A tyrosine supplies the only aromatic ring in a helical site on a thioredoxin domain-containing protein from Persephonella, where it lies among aliphatic, polar and charged side chains. The binder is an antibody Fv. All structures and outcomes here are computed, so they express a model's expectation of binding and involve no measurement.

Target sequence: MVNVNKVVIELLYKNGCPACIDIIEMVKSILAELGDYSDSIDFVTLDLFKDNERVVELGMYKCPSLAINGTVHYVGTKPTKEELKNLIVCELSKLLDIKAENR

Starting Fv: VH: QVQLQQSGAELMKPGASVKISCKATGYDLGERFVAWVKQRPGHGLEWIGEIIAAFGFTNYNEKFKGKATFTADTSSNTAYMQLSSLTSEDSAVYYCARANKALLKMDYWGQGTTLTVSS VL: DIQMTQTTSSLSASLGDRVTISCRASQDISNALNWYQQKPDGTVKLLIYYASKLGSGVPSRFSGSGSGTDYSLTISNLEQEDIATYFCQQAFNLPWTFGGGTKLEIK

Structure prediction before any mutation:
Amino acid sequence: MVNVNKVVIELLYKNGCPACIDIIEMVKSILAELGDYSDSIDFVTLDLFKDNERVVELGMYKCPSLAINGTVHYVGTKPTKEELKNLIVCELSKLLDIKAENR
Amino acid sequence: QVQLQQSGAELMKPGASVKISCKATGYDLGERFVAWVKQRPGHGLEWIGEIIAAFGFTNYNEKFKGKATFTADTSSNTAYMQLSSLTSEDSAVYYCARANKALLKMDYWGQGTTLTVSS
Amino acid sequence: DIQMTQTTSSLSASLGDRVTISCRASQDISNALNWYQQKPDGTVKLLIYYASKLGSGVPSRFSGSGSGTDYSLTISNLEQEDIATYFCQQAFNLPWTFGGGTKLEIK
Repeated sequence: MVNVNKVVIELLYKNGCPACIDIIEMVKSILAELGDYSDSIDFVTLDLFKDNERVVELGMYKCPSLAINGTVHYVGTKPTKEELKNLIVCELSKLLDIKAENR
Repeated sequence: QVQLQQSGAELMKPGASVKISCKATGYDLGERFVAWVKQRPGHGLEWIGEIIAAFGFTNYNEKFKGKATFTADTSSNTAYMQLSSLTSEDSAVYYCARANKALLKMDYWGQGTTLTVSS
Repeated sequence: DIQMTQTTSSLSASLGDRVTISCRASQDISNALNWYQQKPDGTVKLLIYYASKLGSGVPSRFSGSGSGTDYSLTISNLEQEDIATYFCQQAFNLPWTFGGGTKLEIK
């Protein structure tokens, strides 16, 4: 799911997964640090059964799996907060660059 | 018109610190990456790192961690690089440049700032 | 880190010549390759980005080509103002890295 006006973070989530909870807390912390720019970020959790088509399309075969703008960066592992922030900031800066070019 | 204007040449003694400025006109510096580049004869061009002030984010080449510190003042549309504990190895020309992450380029460069560190 | 190699450190050519400058990456960089011109006074200008795309205001006599690990900058109809050092730079992975430069002189 790609929103041309947003950075989309997709997490394959499972109840009782400590790494999934850790990633959610990392994302919340990063969004808080980004202030108003977090309005350009969508964070979505995916369920294996309810979101099966999307999960298969992305190739997320283990929890946790994490994609940013449709690119899977982690499968069955979690990032550090620094790694995750770097990925998010990179995609957000691309969005701002595209908007500036279109003005 | 996009322009990056850097501060003037510096002559420094070993052990001192220096702060080089890079003032942007024609765009909002805080919402774009500013890259810093070192040029020394015999060592070519080296990417020192980058800052994007709007996101509170800096990224340093491992080689320059502890040497270079990036800041920005969005109210004056100016980026800064501080170099600490100067040695003769820090004698170089330093550039700032605007980076575009969508197009993967550095499209506008400052004029360069010459730093000479001599004993 | 990705190493960028320009094996020719300097070259001489005549006005009107076609000149080709080569650049090799230590790994596939998927066309994330830029060319910069540094004039003798130290000013730096982006010439080519993404291997072959022309920078803003850059004359069409400059062109870029290549893929994978091997890239080239071509200057057709060489002019006096083309006296400069030319650097390739990869933008595939951080840290971004540069070739050693190729100094172009007019004989």

Residues are numbered sequentially along each chain. Binder residues carry their chain name, VH or VL, and all others belong to the target. The starting design engages the site through its VH loops: CDR-H1 reaches Tyr37, Val89, Ser93 and Asp97, CDR-H2 covers a largely hydrophobic patch around Val89, and CDR-H3 meets Lys94 and Asp97. Each mutant is compared with the template, the best design so far.

## Tyrosines at VH 32 and 55

VH Arg32→Tyr with Phe55→Tyr is predicted to impair binding. In the template, VH Arg32 forms a salt bridge with Asp97, while VH Phe55 rests against Leu34, Tyr37, Val89, Leu92, Ser93 and Leu96. The mutant cannot be placed reliably, but losing the charge pair and bringing a hydroxyl into a hydrophobic patch could both be costly.

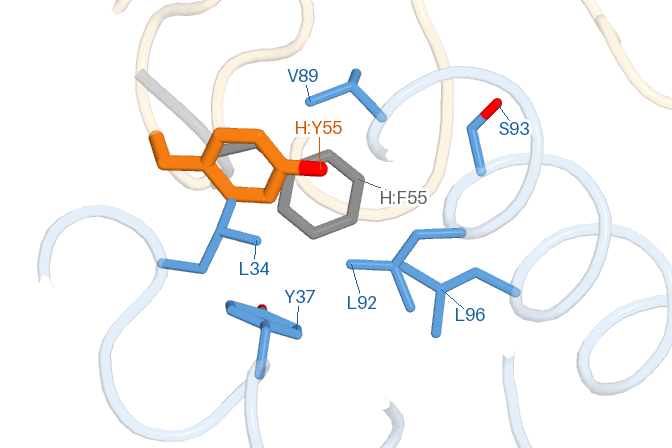
VH Phe55→Tyr overlaid on the template pose near Leu34, Tyr37 and Leu92, with the old side chain gray, the new one orange and target residues blue. Here and below, any dashes link polar atoms that lie close in one sampled model; a bond that most other predictions lack is treated as absent in the text.

## Glycine at VH 31, aspartate at 55

Predicted binding weakens with VH Glu31→Gly and Phe55→Asp. VH Glu31 lies against Tyr37 and hydrogen-bonds to it, which glycine has no side chain to do. Aspartate would put a charge among leucines, with little to compensate for shedding its water. Both explanations are inferences, since the new pose is uncertain.

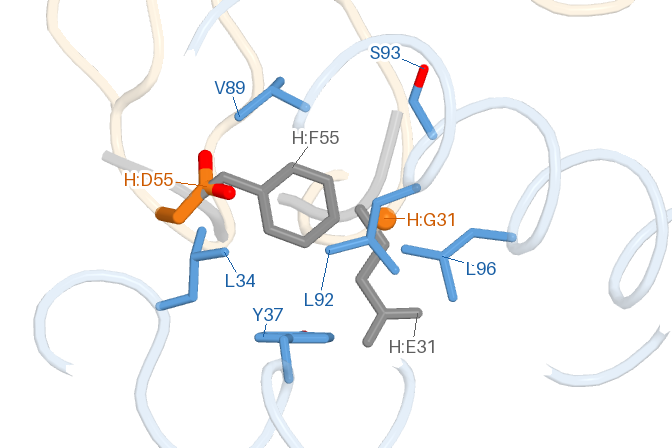
VH Phe55→Asp and Glu31→Gly overlaid on the template pose, with Leu34, Tyr37 and Leu96.

## Leucine at VH 33, tyrosine at 54

Combining VH Phe33→Leu and Ala54→Tyr is expected to impair binding. The ring of VH Phe33 covers Val89 and Ser93, and the small VH Ala54 touches Tyr37. No dependable pose emerges; leucine may cover less of the helix, or tyrosine may crowd its neighbour.

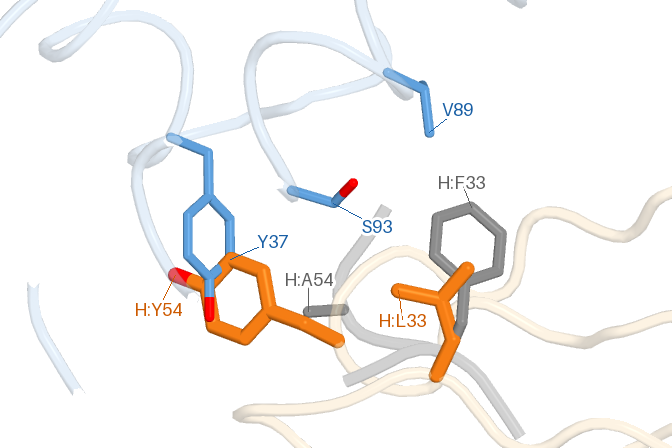
VH Phe33→Leu and Ala54→Tyr superimposed on the template pose beside Tyr37, Val89 and Ser93.

## Isoleucine at VH 55, valine at 102

The model predicts poorer binding for VH Phe55→Ile with Ala102→Val. VH Ala102, in CDR-H3, contacts Lys94 and hydrogen-bonds through its backbone to Asp97. Branching could disturb that close approach, and isoleucine lacks phenylalanine's flat face, although the mutant's arrangement is too uncertain to distinguish these effects.

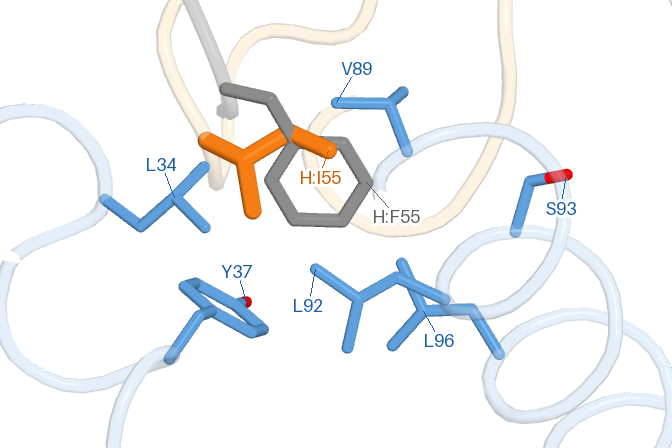
VH Phe55→Ile with Leu34, Tyr37, Val89 and Leu92.

## Tyrosines at VH 31 and 55

VH Glu31→Tyr and Phe55→Tyr together lower predicted binding. The first replaces the carboxylate partner of Tyr37 with a bulky ring, and the second again adds a hydroxyl near the leucines. Neither new side chain can be located with confidence.

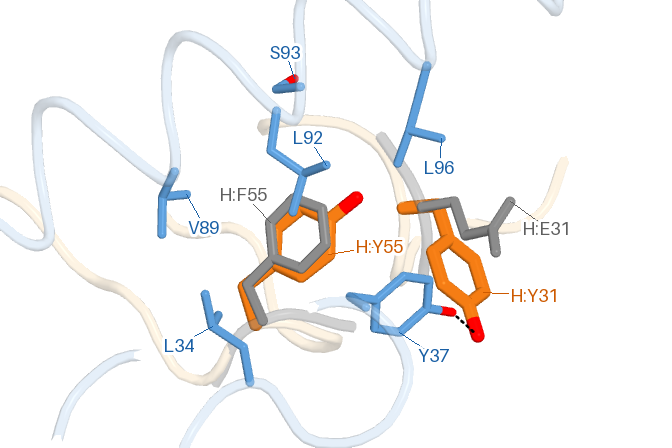
VH Phe55→Tyr and Glu31→Tyr near Tyr37, Leu34 and Leu96.

## Leucine at VH 55, threonine at 57

Binding is predicted to suffer from VH Phe55→Leu with Phe57→Thr. CDR-H2 loses both of its rings, including that of VH Phe57, which lies over Asn86 and Val89. Reduced nonpolar coverage is a plausible cause, though the pose is unresolved.

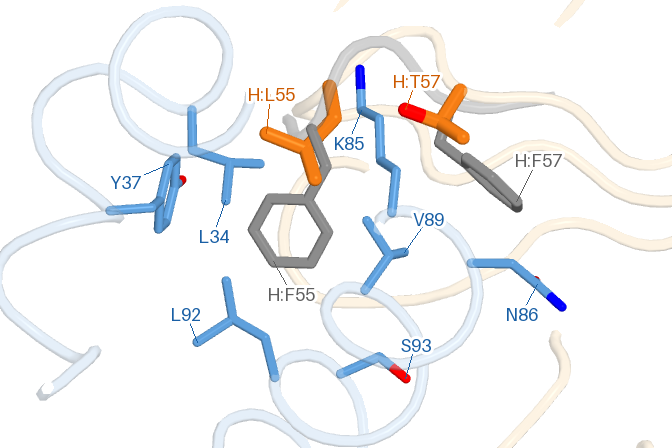
VH Phe55→Leu and Phe57→Thr overlaid on the template pose, with Asn86, Val89 and Leu92.

## Substitutions at VH 31, 52 and 55

The triple mutant VH Glu31→Asp, Ile52→Gln and Phe55→Met is also predicted to impair binding. Aspartate keeps the charge but may fall short of Tyr37, glutamine adds polarity where VH Ile52 grazes Val89 and Ser93, and methionine trades a rigid ring for a flexible chain. Without a trustworthy pose, none can be singled out.

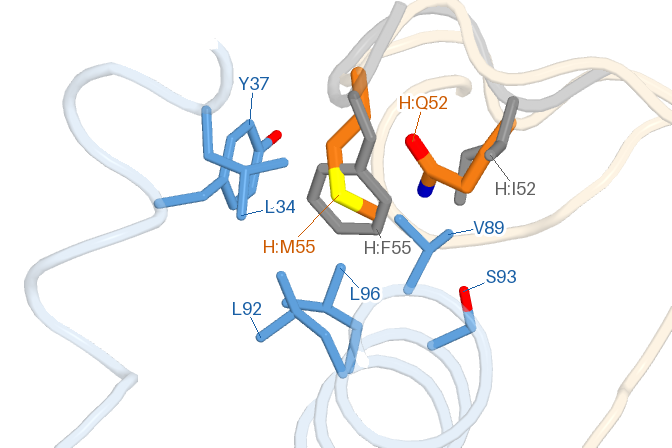
VH Phe55→Met and Ile52→Gln beside Tyr37, Val89 and Ser93.

## Glycine at VH 54, valine at 55

Weaker binding is expected from VH Ala54→Gly with Phe55→Val. The methyl group touching Tyr37 disappears, and valine is probably too short to span the patch from Leu34 to Leu96. The model settles on no clear arrangement.

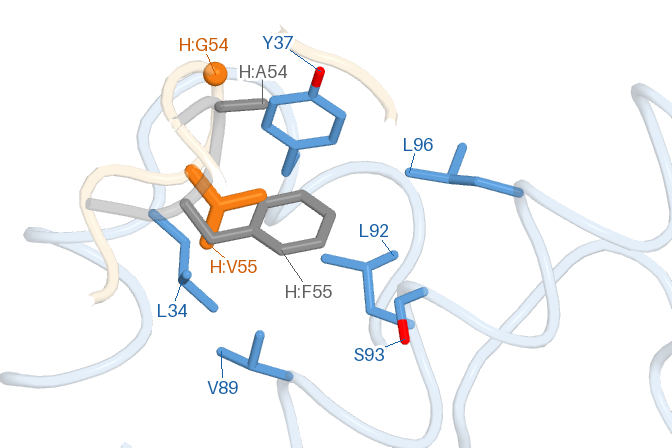
VH Phe55→Val and Ala54→Gly with Leu34, Tyr37 and Leu96.

## Serine at VH 56, arginine at 101

VH Gly56→Ser with Lys101→Arg is predicted to improve binding, and this mutant becomes the template. Serine brushes Lys85 as glycine did, while arginine preserves both the positive charge and the backbone hydrogen bond to Asp97. These unchanged contacts do not explain the gain.

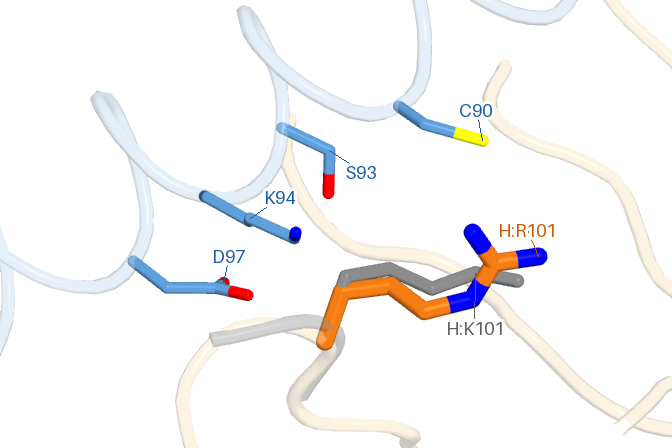
VH Lys101→Arg near Cys90, Ser93, Lys94 and Asp97.

## Substitutions at VH 55, 100 and 101

Together, VH Phe55→Trp, Asn100→Arg and Arg101→Phe are predicted to impair binding severely. In the template, VH Asn100 contacts Asp97 and hydrogen-bonds to Glu101. Arginine might not reproduce that geometry, phenylalanine removes the neighbouring charge, and tryptophan may be too large for its patch. The mutant has no reliable pose against which to check these ideas.

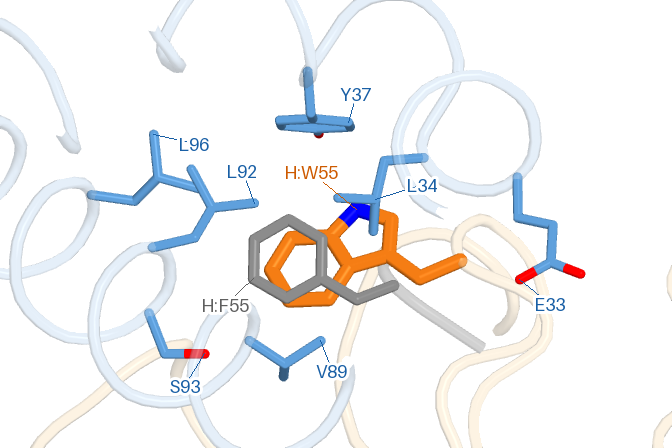
VH Phe55→Trp among Leu34, Tyr37, Val89, Leu92 and Leu96.

## Alanine at VH 30, phenylalanine at 99

VH Gly30→Ala with Ala99→Phe greatly improves predicted binding, and both pass into the template. Neither original residue has a persistent target contact; afterwards, VH Ala30 still has none and VH Phe99 only skims Asp97. However, VH Arg101 now packs against Cys90 and Lys94. The benefit may therefore be indirect, arising from the way the loops are supported.

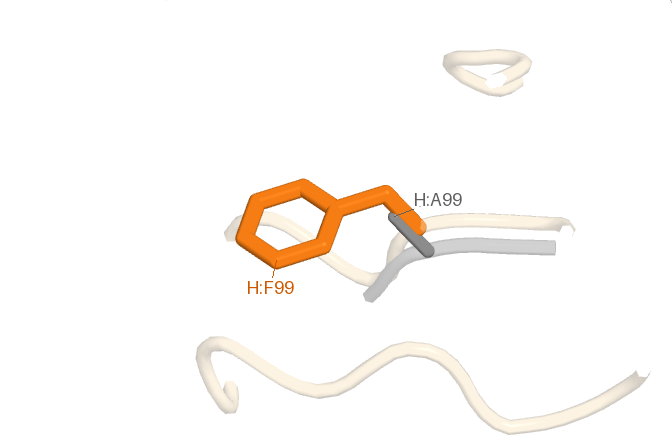
VH Ala99→Phe, with no target residue close enough to be drawn.

## Alanine at VH 31, tryptophan at 57

Predicted binding falls sharply with VH Glu31→Ala and Phe57→Trp. Alanine cannot maintain the glutamate's hydrogen bond to Tyr37 and is unlikely to match its packing against Tyr37 and Leu96. Tryptophan may fit poorly where VH Phe57 meets Lys85, Asn86 and Val89, but its placement is uncertain.

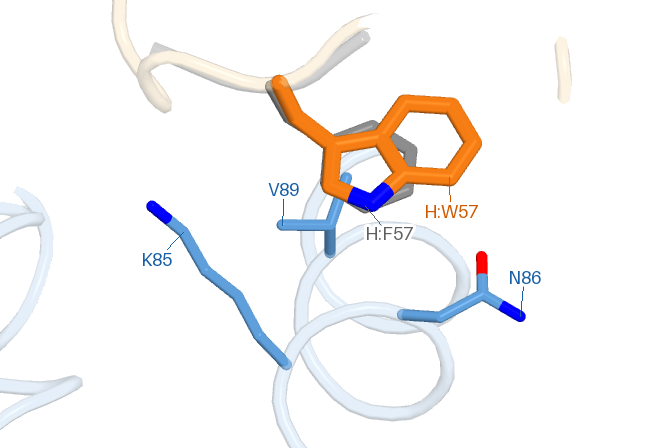
VH Phe57→Trp beside Lys85, Asn86 and Val89.

## Valine at VH 33, glutamine at 101

VH Phe33→Val with Arg101→Gln is expected to impair binding greatly. Glutamine retains the arginine's contacts with Cys90, Ser93 and Lys94 and its backbone bond to Asp97. Valine, by contrast, loses Val89 and scarcely reaches Ser93. Although VH Ile52 now packs against Ser93, VH Glu31 loses its hold on Tyr37 and Leu96. This suggests that a large residue at VH 33 helps seat CDR-H1, though the lost charge at VH 101 may also matter.

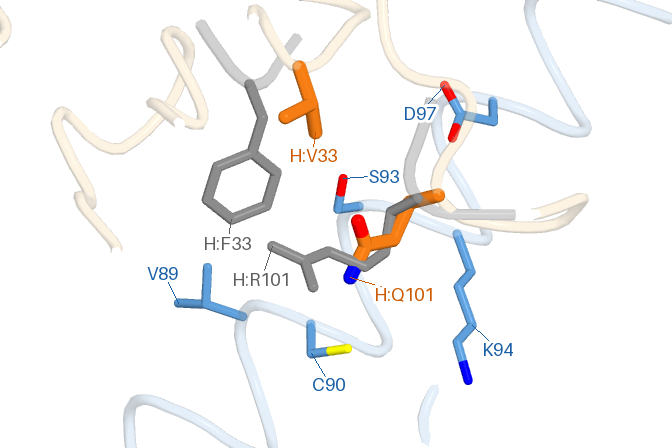
VH Arg101→Gln and Phe33→Val with Val89, Ser93, Lys94 and Asp97.

## Substitutions at VH 33, 56 and 101

A large predicted loss follows VH Phe33→Met, Ser56→Ala and Arg101→Pro. Methionine removes the ring over Val89, and alanine alters a residue whose backbone now hydrogen-bonds to Lys85. Proline lacks an amide hydrogen and restricts the backbone, so it could break the bond to Asp97. The resulting contacts cannot be read with confidence.

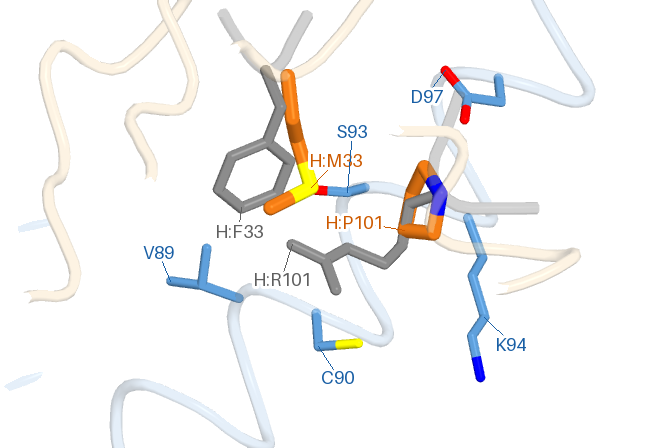
VH Arg101→Pro and Phe33→Met near Val89, Cys90 and Asp97.

## Tyrosine at VH 52, isoleucine at 57

VH Ile52→Tyr and Phe57→Ile are predicted to impair binding substantially. VH Ile52 sits at the margin of Val89 and Ser93, where a ring might crowd the interface. Isoleucine keeps VH 57 hydrophobic but changes its shape. With the pose in doubt, either could be responsible.

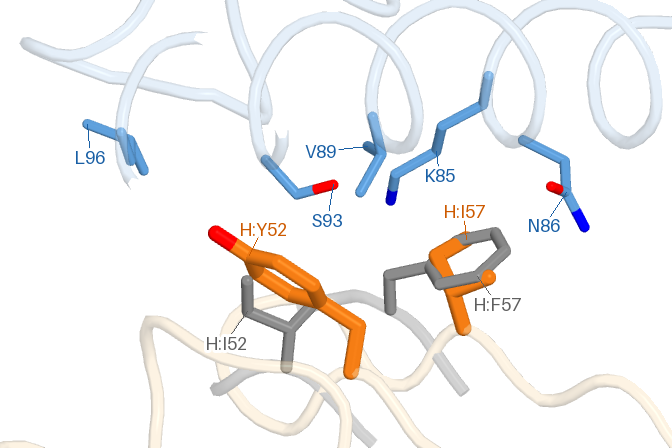
VH Phe57→Ile and Ile52→Tyr with Lys85, Asn86, Val89 and Ser93.

## Substitutions at VH 33, 34 and 57

VH Phe33→Trp, Val34→Thr and Phe57→Val are predicted to improve binding, giving a new template. Tryptophan keeps Val89 and Ser93, extends to Cys90 and adds a hydrogen bond to Ser93, as its indole NH would allow. Valine preserves the contacts with Lys85, Asn86 and Val89, while VH 34 has no lasting target contact before or after. VH Asn59 gains a hydrogen bond to Asn86, whereas VH Ala54 loses Tyr37 and VH Arg101 loses Ser93. Tryptophan offers the most direct explanation, but its effect is not isolated.

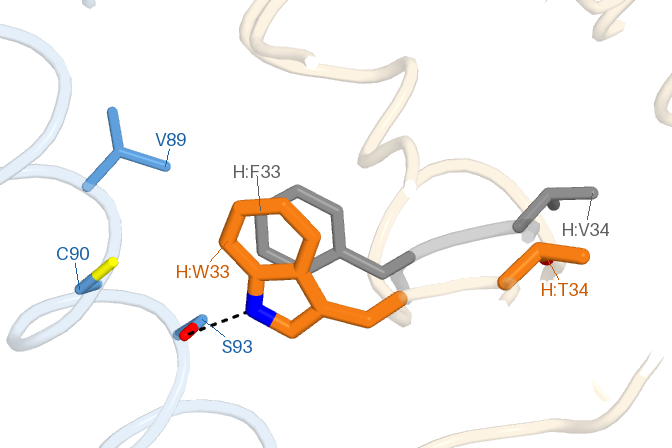
VH Phe33→Trp and Val34→Thr with Val89, Cys90 and Ser93.

## What the predictions favor

This last mutant is the best design overall, with a confidently modelled interface and far better predicted binding than the start. It carries VH Gly30→Ala, Phe33→Trp, Val34→Thr, Gly56→Ser, Phe57→Val, Ala99→Phe and Lys101→Arg, with VL unchanged.

Final Fv: VH: QVQLQQSGAELMKPGASVKISCKATGYDLAERWTAWVKQRPGHGLEWIGEIIAAFSVTNYNEKFKGKATFTADTSSNTAYMQLSSLTSEDSAVYYCARFNRALLKMDYWGQGTTLTVSS VL: DIQMTQTTSSLSASLGDRVTISCRASQDISNALNWYQQKPDGTVKLLIYYASKLGSGVPSRFSGSGSGTDYSLTISNLEQEDIATYFCQQAFNLPWTFGGGTKLEIK

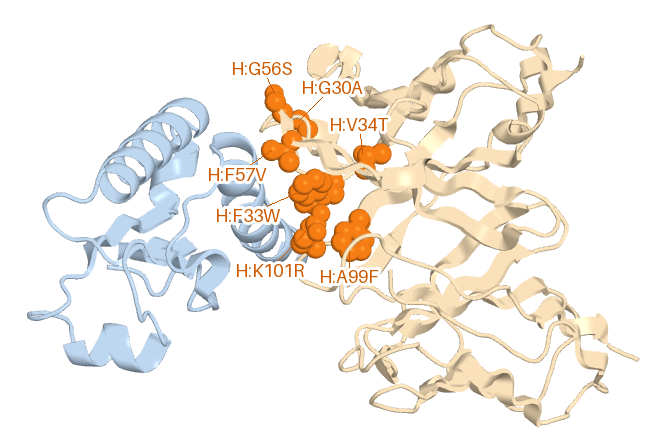
The final complex, with the target pale blue, the binder pale orange and side chains that differ from the start as orange spheres.

Because substitutions always come in groups, preferences at single positions remain inferences. The predictions favor phenylalanine at VH 55 against Leu34, Tyr37, Val89, Leu92 and Leu96, and a large aromatic residue at VH 33, with tryptophan also able to hydrogen-bond to Ser93. VH 57 needs no ring, since valine serves in the best design, although mutants containing threonine, isoleucine or tryptophan there fare worse.

Around this core, the favored polar partners are VH Glu31 for Tyr37, VH Arg32 for Asp97, VH Asn59 for Asn86 and VH Asn100 for Glu101. The backbones of VH Arg101 and Ala102 also bond to Asp97, with VH Phe99 possibly supporting their loop. VH Asp107 lies near the like-charged Glu101, an untested liability. The changes to avoid, on these predictions, are replacing VH Phe55 or Glu31, placing an aliphatic residue at VH 33, and giving up the positive charge at VH 32 or 101.